Biochemist: The target is a type II toxin-antitoxin system HicA family toxin.

Target sequence: MRTRPATPAEVDSWLTVLQQRGHLHHAQSGPDNTWTVQRERHSRPWTLHHPVLAMDWIEELVREIQQENPETRR

Starting nanobody: QVQLVESGGGLVQPGGSLRLSCVASGFTDENDFLSLMGWFRQAPGKEREGLSRITSFDSGLTSYSDSVKGRFTISRDNAKNTVYLQMNSLKPEDTAVYYCARALGVYWQPSDVDYWGQGTQVTVSS

A model of the two together, with the target as the first chain:
């Protein structure tokens, strides 16, 4: 799975959901398979170049969300 | 308790079809939208390989290994907490134990999995 090329549509879908659920302040697709992302209102914006790198960035964000709120069984 | 329960395995002739089901229970995590569910398989003497996974979003993003792309279809029914694997055009090399799995994140390797099902045997033989 990690060896498959990521697609722009997959990146768009993940960023949209993360933004809708409040884990990103802003995400916007740009030309030539780029994305500008901003994690919090006052965070530095990043430009992600290429779907593979964007998916790696998304994976890191997901791992950080897990660490902030680790899964529990109550 | 978290559980993944597979069903639908069995014996089938080459060229046949099977549909596997995996019922998930006990997941009450507010981060469930980050989860992937899907399928791995392990043939005797081989490493467990990822086959397909689907995201929890309503749109349901899917991914397939090259070995099954075009023949297998993953789908999800969130109302039933169930993931399906429709397997068509089965070949003898598809013979394996098939495992349902859940992971948090975007990648689908055995090291990413946090919950495994018990597995269901699929045998493709004339």
């Amino acid at each position: 799975m990690r060896t498959r090329p990521a697609t722009p549509a997959e990146v768009d879908s993940w960023l949209t959901v993360l933004q809708q659920r409040g884990h990103l302040h802003h995400a916007q697709s740009g030309p030539d398979n780029t994305w500008t992302v901003q994690r919090e209102r006052h965070s530095r914006p990043w430009t992600l170049h290429h779907p593979v790198l964007a998916m790696d960035w998304i994976e890191e964000l997901v791992r950080e969300i897990q660490q902030e709120n680790p899964e529990t069984r109550r | 308790q978290v559980q993944l329960v597979e069903s639908g395995g069995g014996l089938v002739q080459p060229g046949g079809s099977l549909r596997l089901s995996c019922v998930a229970s006990g997941f009450t995590d507010e981060n469930d939208f980050l989860s992937l569910m899907g399928w791995f398989r392990q043939a005797p003497g081989k490493e467990r390989e990822g086959l397909s996974r689907i995201t929890s979003f309503d749109s349901g993003l899917t991914s397939y290994s090259d070995s099954v792309k075009g023949r297998f279809t993953i789908s999800r029914d969130n109302a039933k907490n169930t993931v399906y694997l429709q397997m068509n055009s089965l070949k003898p090399e598809d013979t394996a134990v098939y495992y349902c799995a859940r992971a948090l994140g975007v990648y689908w390797q055995p090291s990413d999995v946090d919950y495994w099902g018990q597995g269901t045997q699929v045998t493709v033989s004339s």

All structures and binding outcomes here are computed, not measured.

The first round is N31→L, numbering sequentially along each chain. This CDR1 asparagine only grazes target I65 and N69. Is the mutation likely to hurt the interaction?

Structural biologist: No, it is predicted to help greatly, and the variant becomes the incumbent, our best so far. Leucine rests against target I65, Q66 and T72, probably covering nonpolar surface that asparagine suits poorly.

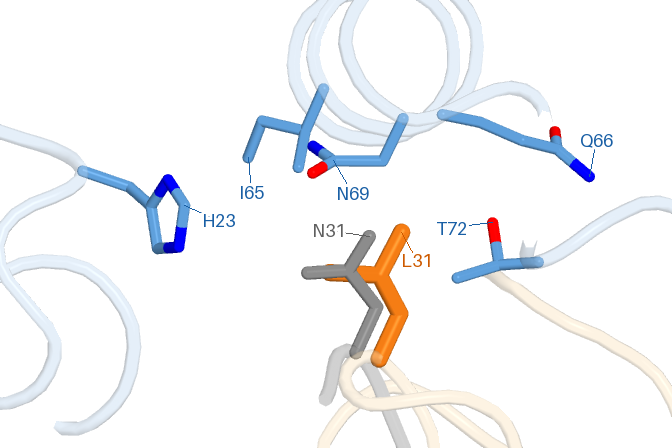
N31→L near target I65, Q66 and T72, with the old side chain gray, the new one orange and target residues blue. Only one of the repeated predictions is pictured each time, with dashes for its possible hydrogen bonds; the text counts only contacts that most of the models share.

Biochemist: For D29→L + V106→M + Y107→R, which way does binding move?

Structural biologist: Binder D29 touches target T72. In CDR3, V106 meets target W14, M55, I58 and E59, while Y107 contacts target R2 and E59 and hydrogen-bonds to D56. Predicted binding falls sharply. The pose shifts, L29 has no stable partner, and M106 loses valine's backbone hydrogen bond to target E59. R107 pairs with that glutamate but approaches target R63, a possible repulsion.

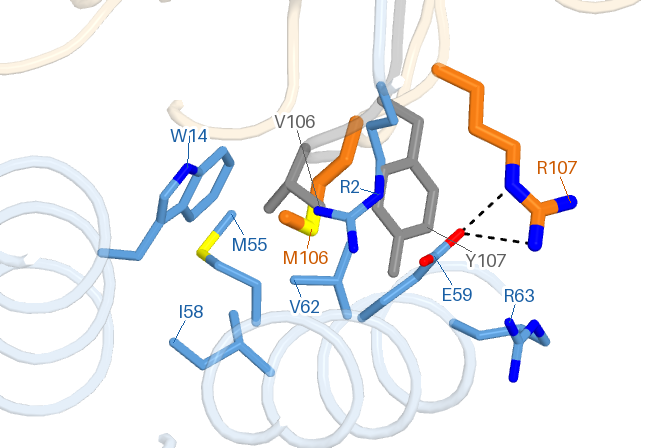
V106→M + Y107→R near target W14, M55, E59 and R63.

Biochemist: How would D29→Y + Y107→T change the interaction, given the old contacts with target T72 and with R2, D56 and E59?

Structural biologist: It is predicted to weaken greatly. Both replacements merely brush the target. Threonine may be too short to replace the ring, though either mutation could contribute.

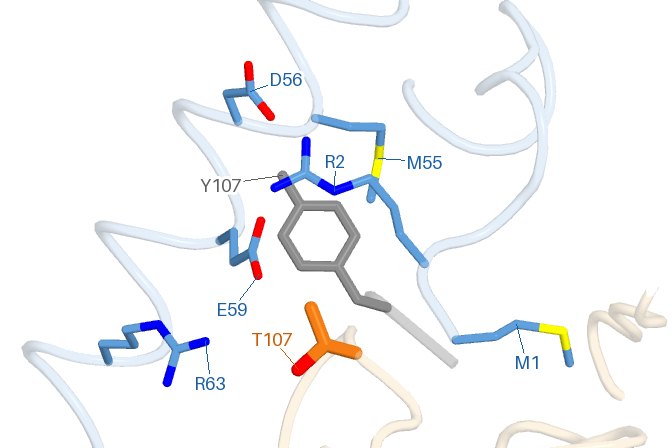
Y107→T near target R2, D56 and E59.

Biochemist: Does Y107→S alone, replacing the ring against target R2, D56 and E59, improve complementarity?

Structural biologist: No, modelled binding is far worse, and the binder cannot be placed reliably. Serine keeps a hydroxyl, so tyrosine's reach and aromatic surface probably matter.

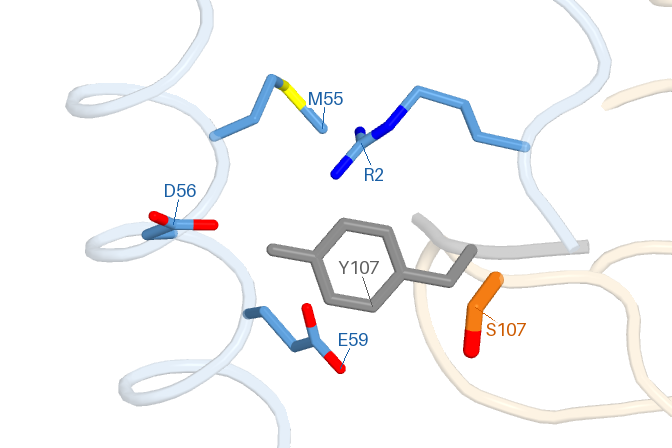
Y107→S near target R2, M55, D56 and E59.

Biochemist: Is L34→V + G105→K likely to hurt? Binder L34 lies against target W14, L18, V62 and I65, and G105 skims target W14, E59, V62 and R63.

Structural biologist: Yes, a large loss is predicted, with no dependable binding geometry. Valine may underfill the hydrophobic patch, or lysine may crowd CDR3.

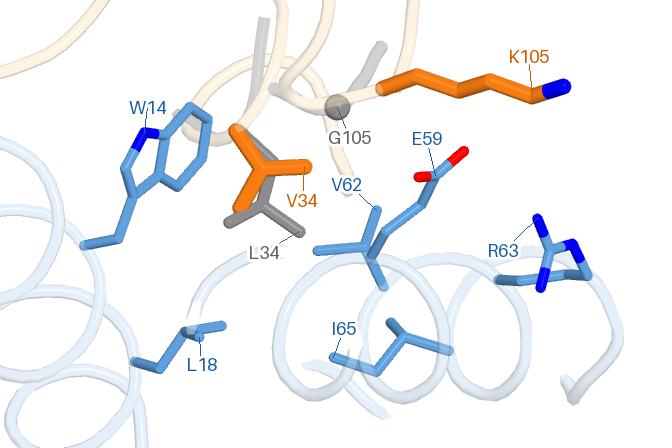
L34→V + G105→K near target W14, L18, V62 and R63.

Biochemist: Which direction does L104→E + Y107→N take us? Besides the tyrosine at target D56, it replaces a CDR3 leucine that touches target V62 and Q66 and has a backbone hydrogen bond to R63.

Structural biologist: Steeply downward, in the prediction. E104 hydrogen-bonds to target Q66 and N107 to target E59, but these polar links apparently cannot repay the lost packing.

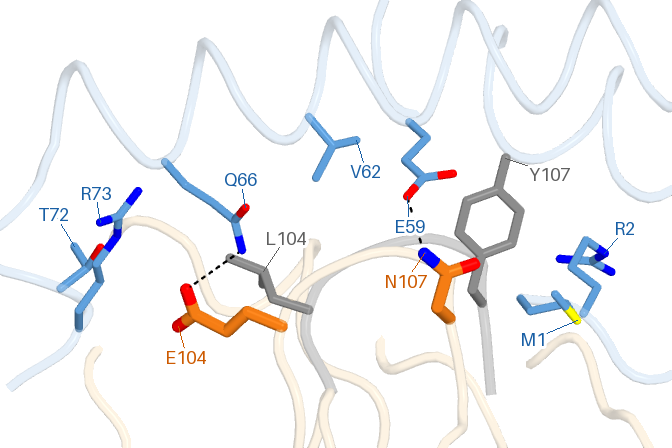
L104→E + Y107→N near target E59, V62 and Q66.

Biochemist: How would F33→Y + V106→T change things? In CDR1, F33 contacts target V17, R21 and H23, while V106 sits against target W14, M55, I58 and E59.

Structural biologist: The computed interaction weakens. Y33 hydrogen-bonds to target H23, and T106 adds a bond to target E59 but leaves I58. A hydroxyl may be costly in that largely nonpolar spot, although neither mutation is isolated.

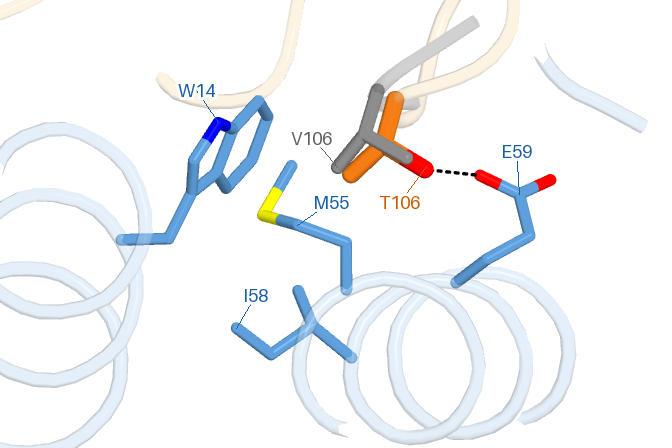
V106→T near target W14, M55, I58 and E59.

Biochemist: Does F57→L + Y115→H improve the fit? F57 in CDR2 covers target S13, W14 and V17, and Y115 in CDR3 hardly reaches target R74.

Structural biologist: No, predicted binding is much worse. H115 settles against target R74, but L57 loses target W14. The missing aromatic contact is a plausible cause, though the histidine could share the blame.

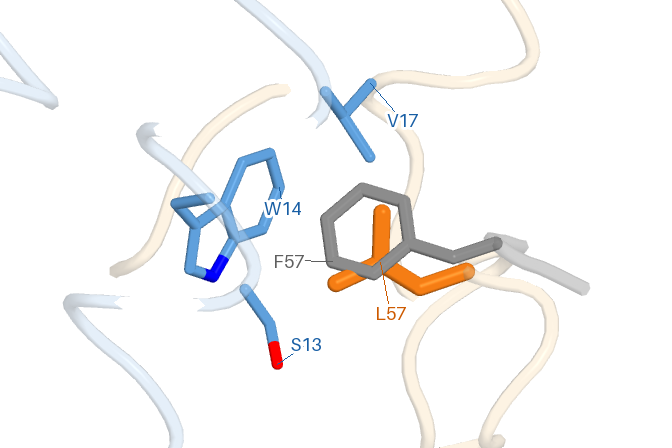
F57→L near target S13, W14 and V17.

Biochemist: Would V106→T + Q109→S hurt? Along with the valine on target W14 and I58, it changes a CDR3 glutamine bonded to the backbone of target M1.

Structural biologist: Yes, it is expected to hurt badly. T106 again bonds to target E59 and gives up I58. S109 still touches target M1 but loses the hydrogen bond, perhaps for lack of reach.

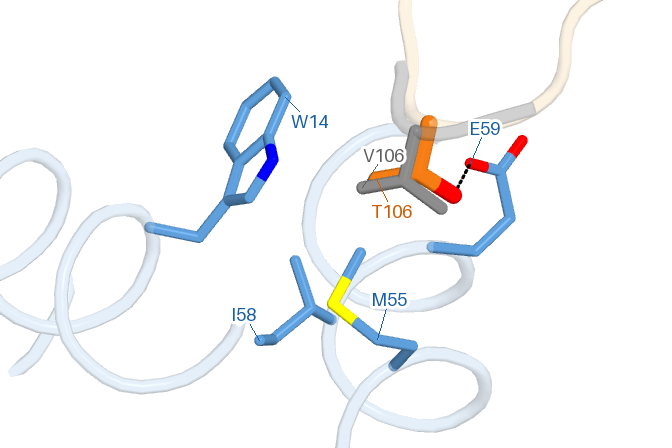
V106→T beside target W14, M55, I58 and E59.

Biochemist: Which way does F33→Y + L61→T + Y107→R go? L61 in CDR2 touches target E10 and S13, and the two rings still meet target H23 and D56, respectively.

Structural biologist: Modelled binding drops steeply, leaving no trustworthy pose to inspect. Losing Y107 may be enough, judging by the serine variant.

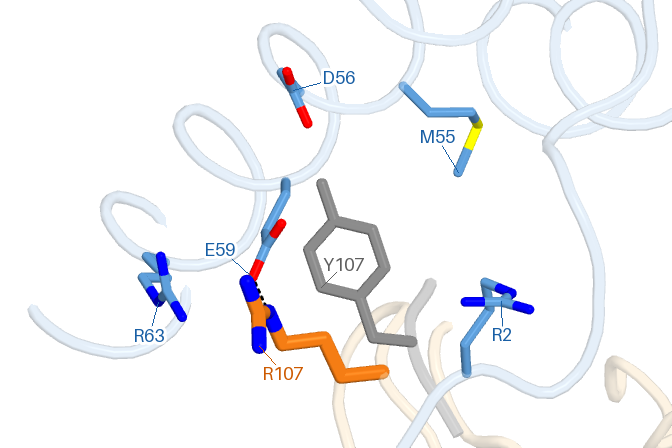
Y107→R near target R2, D56, E59 and R63.

Biochemist: How would L34→M + L104→I alter the interaction? The first leucine occupies the target's W14 and L18 patch, and the second meets target V62 and Q66.

Structural biologist: It is predicted to stay about the same, so the incumbent remains. M34 keeps target W14, V62 and I65, and I104 keeps target Q66 and the backbone bond to R63. Similar hydrophobic bulk seems tolerated.

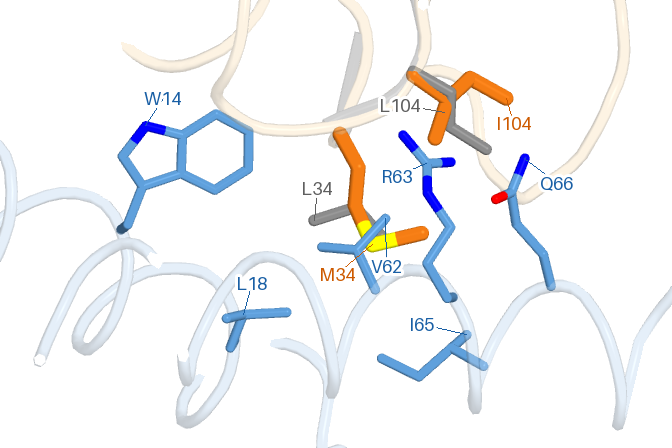
L34→M + L104→I near target W14, V62, I65 and Q66.

Biochemist: Does L34→F + S111→Q improve complementarity? L34 occupies that same patch, while S111 in CDR3 has no lasting target contact.

Structural biologist: Yes, predicted binding improves, and both mutations enter the incumbent. F34 spreads over target V17, L18, R21, H23 and I65, and binder E30 gains a salt bridge to target R21. Q111 finds no steady partner, so the larger ring is the likelier cause.

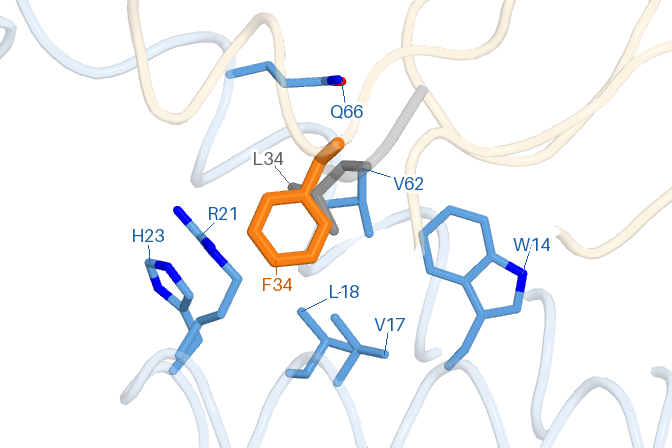
L34→F near target V17, L18, R21 and H23.

Biochemist: Is F34→L, taking that ring off target V17, R21 and H23, likely to hurt?

Structural biologist: Yes, computed binding worsens. The pose shifts, leucine returns to target W14, L18, V62 and I65, and binder E30 loses its salt bridge. Since Q111 stays, this supports crediting phenylalanine for the previous gain.

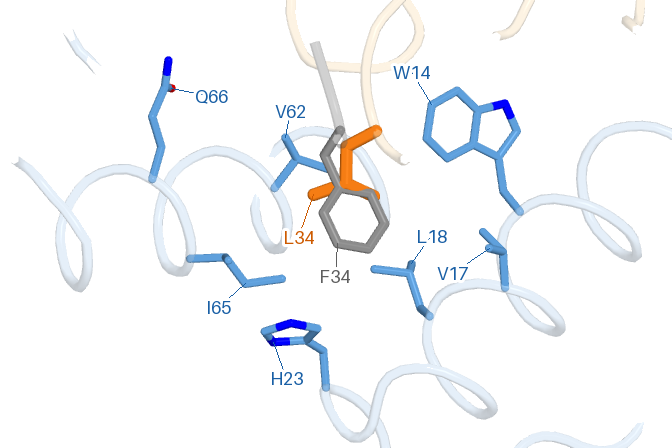
F34→L near target W14, L18, V62 and I65.

Biochemist: For G105→H, what is the direction? This CDR3 glycine now makes a backbone hydrogen bond to target Q66.

Structural biologist: Strongly downward in predicted binding, with no reliable pose. As with the lysine variant, the loop may need glycine's small size or backbone freedom.

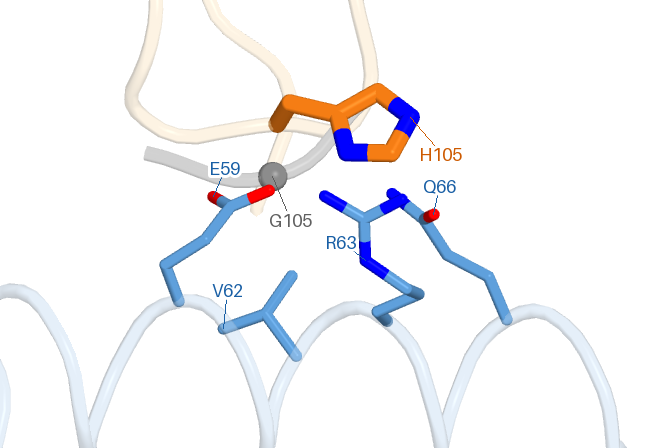
G105→H near target E59, V62, R63 and Q66.

Biochemist: How would D29→Y alone change the interaction? The aspartate now forms a salt bridge with target R73.

Structural biologist: It is expected to weaken it greatly. Tyrosine makes no stable contact, and binder D32 replaces E30 as the partner of target R21. Losing the charge pair with target R73 may unsettle CDR1.

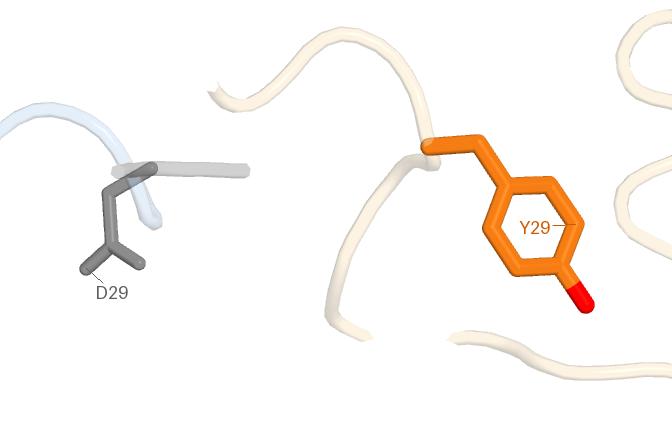
D29→Y, with the old binder laid onto the new pose and no target residue near enough to draw.

Biochemist: Does F34→Q + V106→F + D112→W improve the fit? F34 and V106 cover the target's hydrophobic patches, while D112 in CDR3 pairs with target R63 near the like-charged E59.

Structural biologist: No, modelled binding is far worse and the placement is uncertain. Polarity at 34, crowding at 106 and the lost charge at 112 are all possible causes.

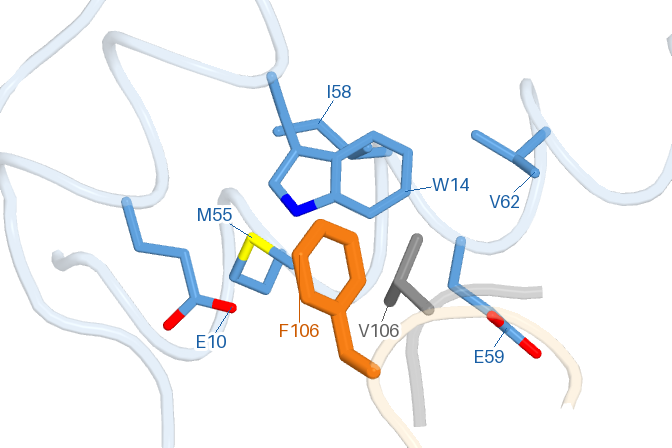
V106→F, laid onto the earlier design's pose, near target W14, M55, I58 and E59.

Biochemist: Would F33→Y + F34→L + L61→D hurt? Both rings touch target V17 and R21, and L61 now rests on target S13 and W14.

Structural biologist: No, it is predicted to help, giving a new incumbent. In a shifted pose, Y33 hydrogen-bonds to target H23, D61 bonds to target S13, and L34 meets target W14, L18 and V62. Because F34→L alone was unfavorable, one or both new hydrogen bonds may explain the gain, even with D61 beside the target's acidic E10.

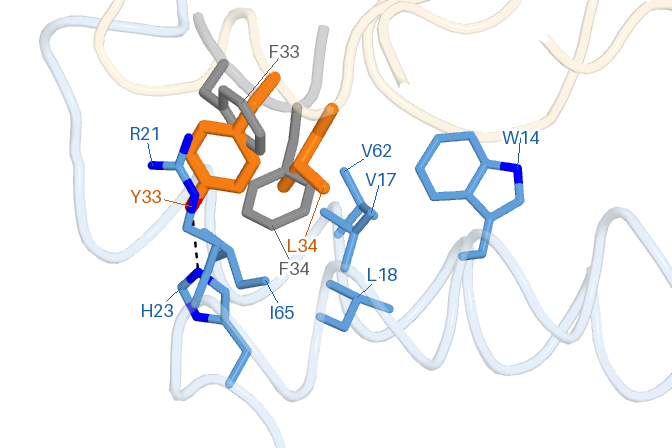
F33→Y + F34→L near target W14, L18, R21 and H23.

Biochemist: Which way does V106→I move binding? Valine contacts target W14, M55, I58 and E59.

Structural biologist: No clear change is predicted, so the incumbent stays. Isoleucine keeps target W14, M55 and I58 and the backbone bond to E59, suggesting that its extra carbon fits but adds little.

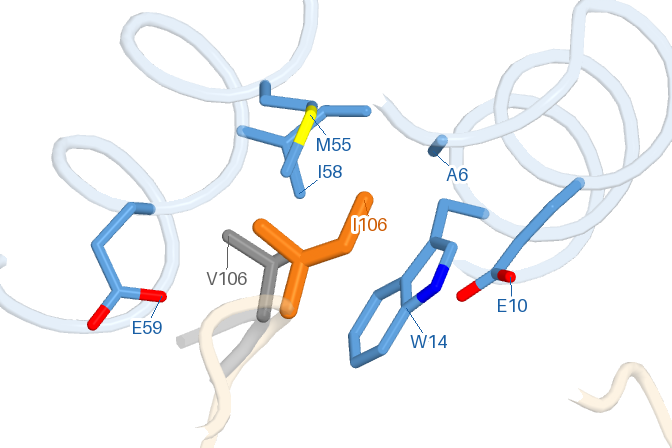
V106→I near target W14, M55, I58 and E59.

Biochemist: Which design is best overall?

Structural biologist: The one carrying N31→L + F33→Y + L61→D + S111→Q. It has a confidently modelled interface and is predicted to bind far better than the start.

Its sequence: QVQLVESGGGLVQPGGSLRLSCVASGFTDELDYLSLMGWFRQAPGKEREGLSRITSFDSGDTSYSDSVKGRFTISRDNAKNTVYLQMNSLKPEDTAVYYCARALGVYWQPQDVDYWGQGTQVTVSS

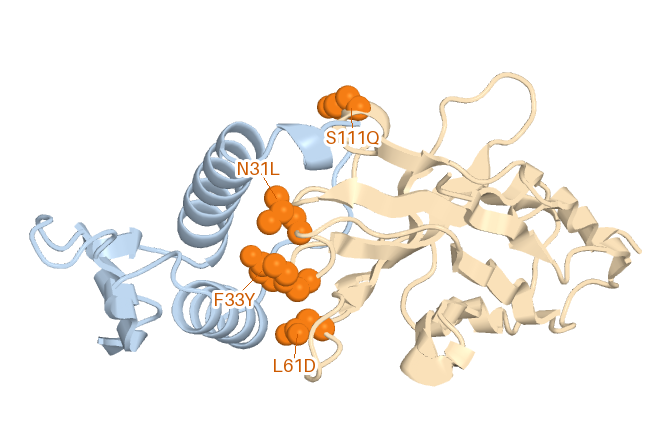
The final complex, with the target pale blue, the binder pale orange and side chains that differ from the start as orange spheres.

Biochemist: What does this target want from a binder?

Structural biologist: The predictions favor hydrophobic cover on its helices, edged with hydrogen bonds. In CDR1, that means leucine at 31 against target I65, Q66 and T72, an aromatic at 33 by target V17 and R21, and leucine or phenylalanine at 34, depending on its neighbors. In CDR2, they favor keeping F57 on target W14, and accept D61 at target S13 in combination with binder Y33 and L34. In CDR3, they favor glycine at 105, valine or isoleucine at 106 against target W14, M55 and I58, and tyrosine at 107 reaching target D56.

They argue against bulk at 105, replacing Y107, and trading D29 for a large uncharged residue. Threonine at 106 also fares poorly, though only seen in combinations, a reminder that an added hydrogen bond may not repay lost packing.